Engineer: The target is peroxynitrite isomerase from Actinomycetes: MSEADSPDSVTNPTPDTTDLRTGEPLNDRLLAVLPLVGRWRGAGHGVVPSTGVEFQYGQEVTFAHDGRPFLVYQSRSWLQDINNEVIRQAQRETGFWRCGPGEDDIEALITTIVGVSLLHTGRAGDLHWELESVSSQSTPTAERVGGERRFYALRGEDLFYATELAPIDPATGLPGEFSPHLNASLQRI

The starting minibinder is: MSKEEEIIEIAKEKLKEYLEEVEDEGEFSEEVVEQMLEVQIFIQKLLEFIFKGDLELAKLYHKLYGKLFKRRNRKKILEKYKKIRKKQ

Modelled complex:
Amino acid sequence: MSEADSPDSVTNPTPDTTDLRTGEPLNDRLLAVLPLVGRWRGAGHGVVPSTGVEFQYGQEVTFAHDGRPFLVYQSRSWLQDINNEVIRQAQRETGFWRCGPGEDDIEALITTIVGVSLLHTGRAGDLHWELESVSSQSTPTAERVGGERRFYALRGEDLFYATELAPIDPATGLPGEFSPHLNASLQRI
Amino acid sequence: MSKEEEIIEIAKEKLKEYLEEVEDEGEFSEEVVEQMLEVQIFIQKLLEFIFKGDLELAKLYHKLYGKLFKRRNRKKILEKYKKIRKKQ
């Protein structure tokens, strides 16, 4: 079969999947992020950056793929009280995690409902993944963000993450210091 | 500094000490096994505080965990994946 016979058209696009056992094979470039593939649900703790107010939340996270060299990332969260009862919907973000050019190199493009888009670069380790923003853009009505860092890790079968945010100093227009923002522990579902 | 913050800083210093002492490709000697047990006991006492918004602590823990348990093998991950795909 020659290369000239490769199909370039698709009448029914390949669906996203979180199932590594069947369906479209995971792209070889995604080996470093393979353990993330799946659906995850659990709880976390956060700090409102501008006020220091602490809160608790529940969350679902999905890392899916369609056989091409990127993950489709989605996250939905909701605020919870001390009894783990849902108070209201909270955040959503979505984007793509791309791998390359090296085996451990990650690029992630993430857009949030609060009007911020972030480009991250990062690296994969043994069952952990580190991201740091290289740029951010905010809509005119959104707060500006100076930077973000994210750390993801598997501990046993659970997915943990922690994030930090840096503000923009309004007097200088430059990023300030990073401080803790979110952390969570999620179980595969 | 709160008591929790003091505990986290002590944990960071201890993990940094272990990281300096443990070789990247060390064998399982009695000394390494004893260090693993000390780290395990120490971390068990702090489990509820691990990853409580302190990124440096999380990174130090996972670096040491990787050294002690030799989990840096992409070939093993690929082999497990291939087995899942070809399950009879």

Where does it sit?

Analyst: Its third helix crosses a target sheet bearing Glu130, Phe151 and Arg155, and reaches the target loop from Leu20 to Leu26. All structures and outcomes here are computed, not measured.

Engineer: What about E25D+K52G+H62G? Binder Glu25 has no steady contact, Lys52 grazes target Asn183, and His62 rests on target Phe151 and Ala153.

Analyst: It ranks worse, with no reliable pose. Glycine at 62 may strip away packing and loosen the helix, though the replacements aren't separated.

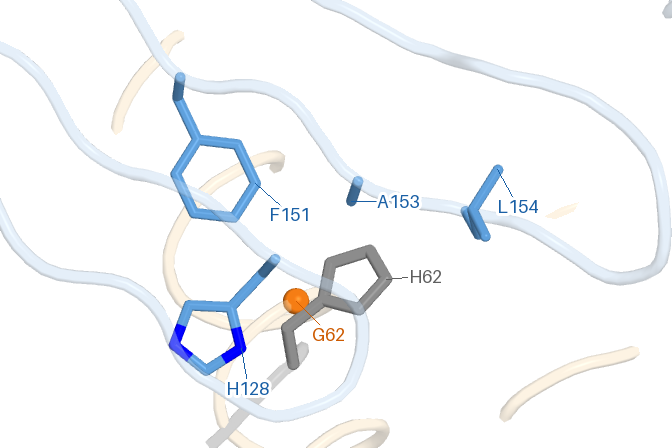
H62G near target Phe151 and Ala153, with the old side chain gray, the new orange and target residues blue. In every panel, a dashed line is a polar contact in that particular model; only those that persist from model to model count as bonds in the text.

Engineer: And A58V? Binder Ala58 touches target Phe151.

Analyst: A predicted gain, making this the best design so far. Valine reaches target Phe160 as well, probably filling hydrophobic space between the two rings.

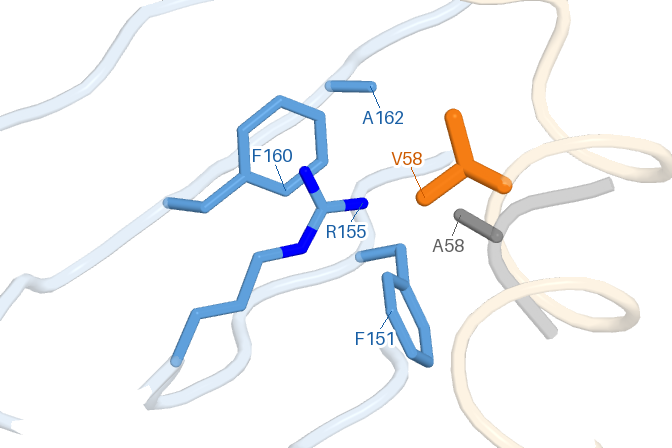
A58V with target Phe151 and Phe160.

Engineer: Next, F51W+K52Y+K63Y+K70F? Binder Phe51 now grazes target Asn183, while Lys52 contacts target Val47, Glu54 and Asn183. Lys63 and Lys70 have no steady partners.

Analyst: It ranks far better, and all four stay. In a shifted pose, Trp51 meets target His45, and Tyr52 packs against target Phe160 and hydrogen-bonds to Arg155. Tyr63 hydrogen-bonds to target Glu130, and Phe70 covers target Asp126 and Leu127. The rings plausibly bury more surface, but share the credit.

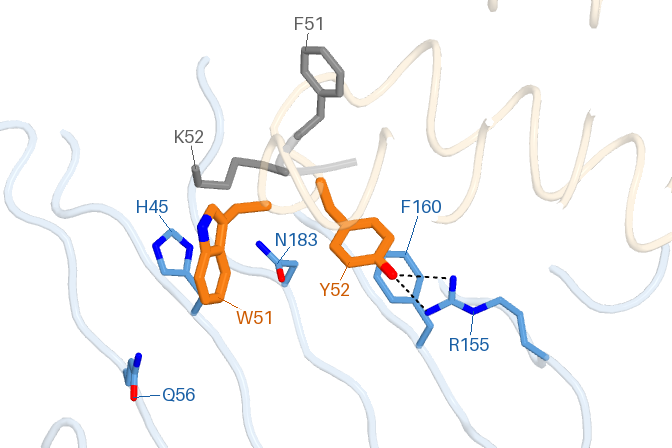
K52Y+F51W near target His45, Arg155 and Phe160, with the old binder overlaid on the new pose.

Engineer: R71Y? Binder Arg71 only brushes target Asp126.

Analyst: It ranks lower. Tyrosine also just brushes it, so contacts explain little; losing positive charge near an acid might matter.

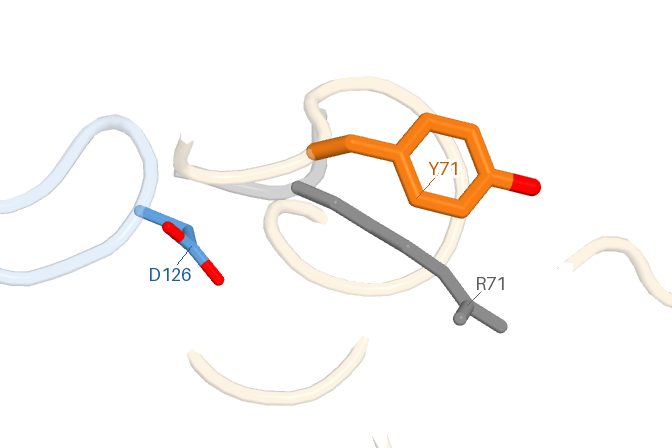
R71Y beside target Asp126.

Engineer: How does Y52F+R74W+L78V+I84T fare? Binder Tyr52 bonds to target Arg155, and Arg74 pairs with target Glu103. Leu78 and Ile84 touch target Leu31 and Arg21, respectively.

Analyst: A large predicted loss. Phe52, lacking the hydroxyl, moves toward target His45 and Val47. Trp74 and Val78 hold no steady contact, while Thr84 still touches Arg21. Several lost contacts probably add up.

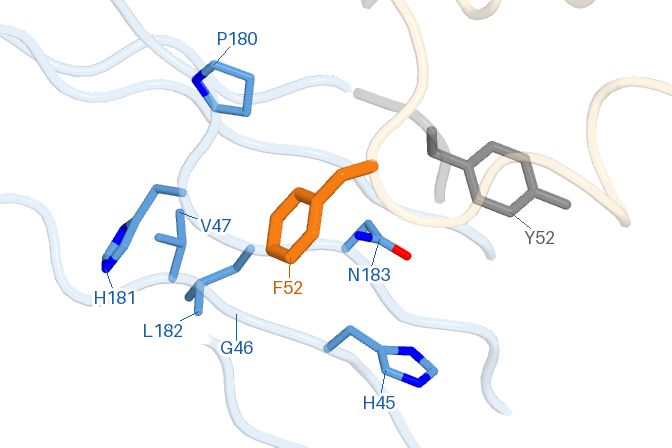
Y52F with target His45, Val47 and Pro180.

Engineer: Then K59Y+Y63R+L78V+I84S? Binder Lys59 salt-bridges target Glu130, which Tyr63 also holds. Leu78 and Ile84 contact target Leu31 and Arg21.

Analyst: It ranks far worse, without a dependable pose. Changing both Glu130 partners while shrinking two hydrophobic side chains may remove too much support.

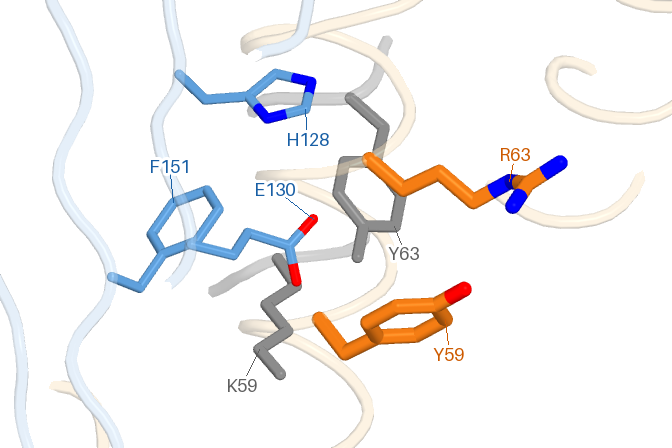
Y63R+K59Y near target His128, Glu130 and Phe151, overlaid on the earlier pose.

Engineer: What of E38P+W51F+L55W? Binder Glu38 has no steady contact, Trp51 lies on target His45, and Leu55 meets target Arg149 and Glu164.

Analyst: This is predicted to be very damaging. Trp55 spreads across two target strands, but Phe51 disengages and binder Tyr52 loses its Arg155 bond. Proline may also disturb the binder's second helix.

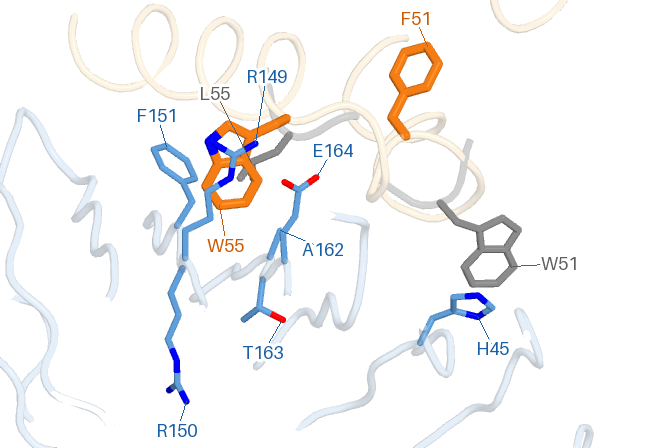
L55W+W51F with target His45, Arg149, Phe151 and Glu164.

Engineer: And Y52M+H62L+Y63F? Binder Tyr52 and His62 both touch target Arg155 and Phe160; Tyr63 bonds to target Glu130.

Analyst: It ranks much lower, and the pose is uncertain. All three lose polar groups, suggesting that hydrophobicity alone doesn't suit this partly charged sheet.

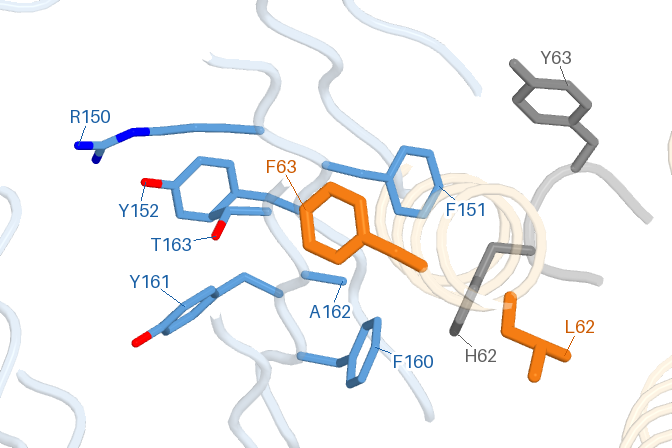
H62L+Y63F near target Phe151 and Phe160, overlaid on the earlier pose.

Engineer: L55I+K67V+R85H? Binder Leu55 touches target Arg149 and Glu164, Lys67 pairs with target Asp126, and Arg85 bonds to the target backbone at Leu20, Thr22 and Gly23.

Analyst: It is predicted to impair binding greatly. Ile55 retains only Glu164, Val67 cannot form the salt bridge, and His85 keeps only the Leu20 bond. Histidine probably lacks arginine's reach and multiple donors.

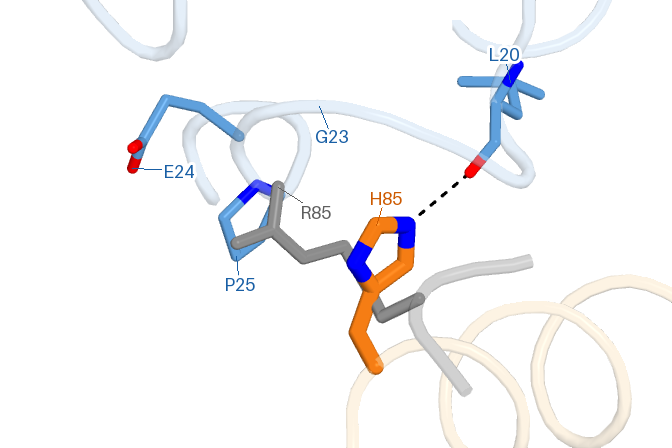
R85H near target Leu20, Gly23 and Pro25, with the old binder overlaid on the new pose.

Engineer: How about Q40M+L55W+R74K? Binder Gln40 has no steady partner, Leu55 touches target Arg149 and Glu164, and Arg74 contacts target Leu31 and Glu103.

Analyst: It ranks higher and becomes the best design so far. Trp55 covers target Arg149 through Phe151 and Ala162 through Glu164, while Met40 and Lys74 make no lasting contact. The broad ring is the likeliest contributor, though not isolated. It made the same contacts alongside E38P+W51F, which points to those replacements in that loss.

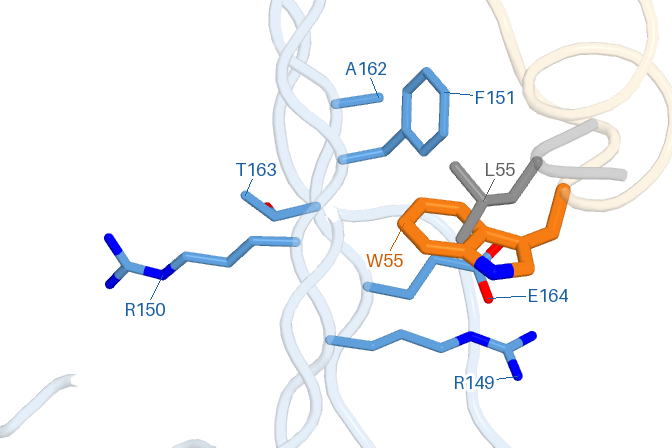
L55W with target Arg149, Phe151, Ala162 and Glu164.

Engineer: Q44L? Binder Gln44 skims target Arg155.

Analyst: A large predicted loss. Leucine also only skims it, but binder Tyr52 loses its Arg155 bond and Phe160 packing. Glutamine may support that arrangement indirectly.

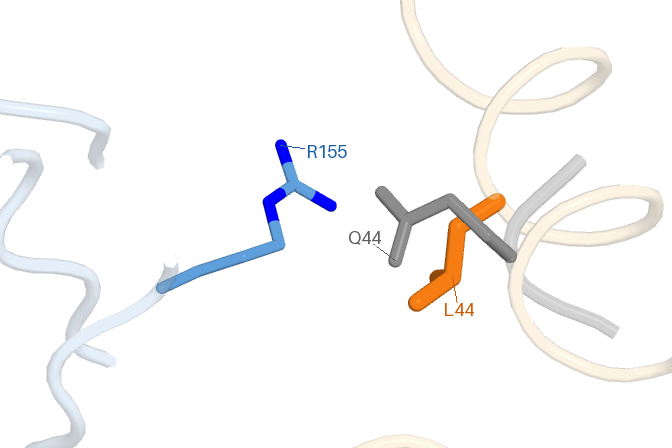
Q44L beside target Arg155.

Engineer: And K59I+Y63E+Y81L+R85Y? Binder Lys59 and Tyr63 hold target Glu130. Tyr81 rests on target Leu20 and Leu34 and bonds to Leu26's backbone; Arg85 grips the same loop.

Analyst: It ranks far lower, with no trustworthy pose. Glu63 could repel Glu130, and the loop's hydrogen bonds probably suffer too.

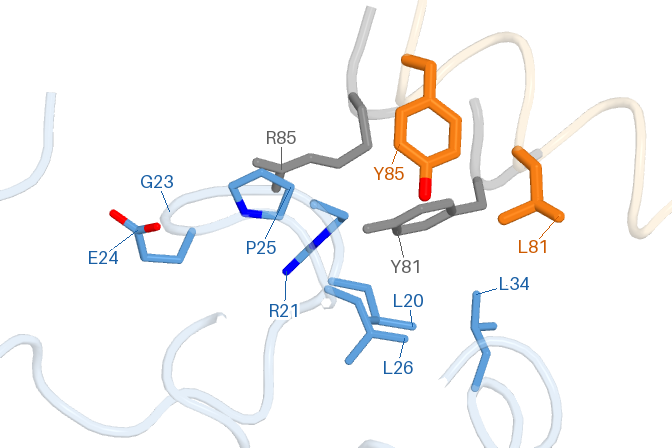
R85Y+Y81L near target Leu20, Gly23, Leu26 and Leu34, overlaid on the earlier pose.

Engineer: What about Y63R+F69K+Y81K+R85Q? Binder Tyr63 contacts target His128, Glu130 and Phe151, Phe69 grazes target Leu127, and Tyr81 and Arg85 hold the target's Leu20 loop.

Analyst: This is predicted to be highly damaging, and no pose is convincing. Arginine could complement Glu130, but losing three rings and the Arg85 bonds may outweigh that.

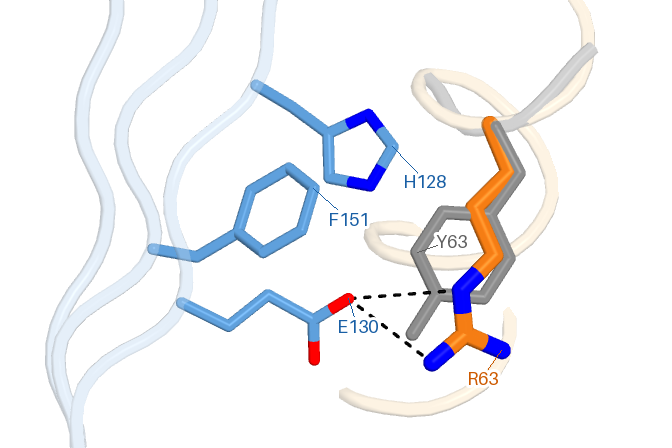
Y63R with target His128, Glu130 and Phe151.

Engineer: E38P+W51F+R72N? Binder Glu38 and Arg72 lack steady contacts; Trp51 sits on target His45, with a backbone bond to Asn183.

Analyst: It ranks worse. Pro38 and Asn72 stay unengaged. Phe51 keeps both contacts and adds target Gly46 and Val47, but binder Tyr52 trades target Arg155 for Glu164, and Tyr63 loses its Glu130 bond. That rearrangement may be the cost.

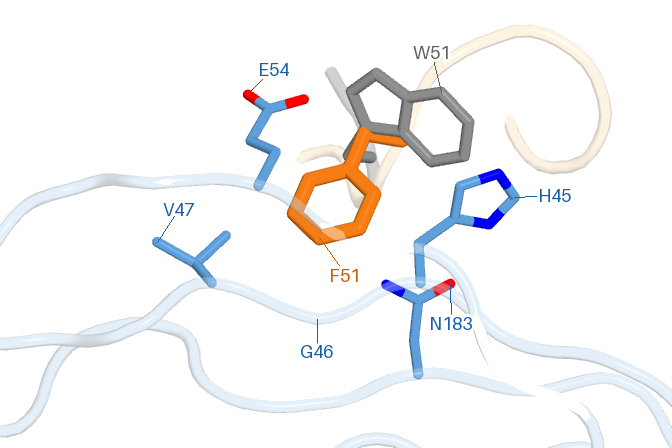
W51F with target His45, Val47 and Asn183.

Engineer: And W55Y+K59E+F70I+Y81F? Binder Trp55 spans two target strands, Lys59 pairs with target Glu130, Phe70 covers target Asp126 and Leu127, and Tyr81 bonds to target Leu26.

Analyst: A large predicted loss, with the pose unresolved. Glu59 would face a like charge, Phe81 lacks the hydroxyl, and smaller residues at 55 and 70 probably cover less surface.

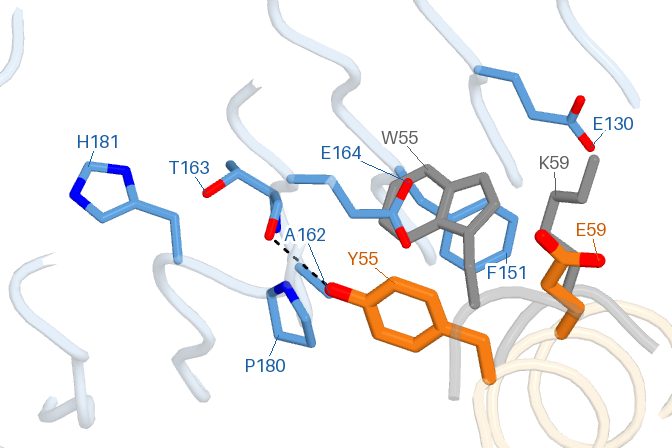
W55Y+K59E with target Glu130, Phe151 and Glu164.

Engineer: Which design is best overall, and what does this target want?

Analyst: The best carries Q40M+F51W+K52Y+L55W+A58V+K63Y+K70F+R74K. It ranks far above the start, with a confidently predicted interface: MSKEEEIIEIAKEKLKEYLEEVEDEGEFSEEVVEQMLEVMIFIQKLLEFIWYGDWELVKLYHYLYGKLFFRRNKKKILEKYKKIRKKQ

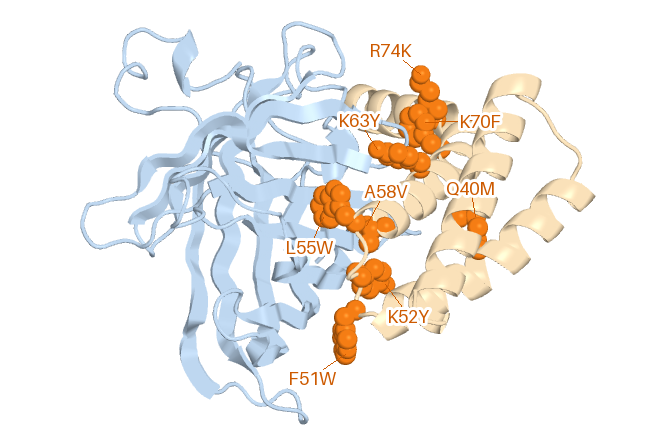
The final complex, target pale blue and binder pale orange, with changed side chains as orange spheres.

The predictions favor broad rings at binder positions 51, 55 and 70, with Val58 and His62 over target Phe151 and Phe160. Charged target residues suit polar partners: binder Tyr52 for Arg155, Lys59 and Tyr63 for Glu130, and Lys67 for Asp126. Binder Tyr81 and Arg85 supply hydrogen bonds to the target loop's backbone.

They favor keeping binder Gln44 and Arg71 despite their slight contact, and avoiding acids facing target Glu130, glycine or proline within the helices, and the removal of hydrogen-bonding groups. Only the preferences at 44, 58 and 71 rest on single replacements; the others are inferred from combinations.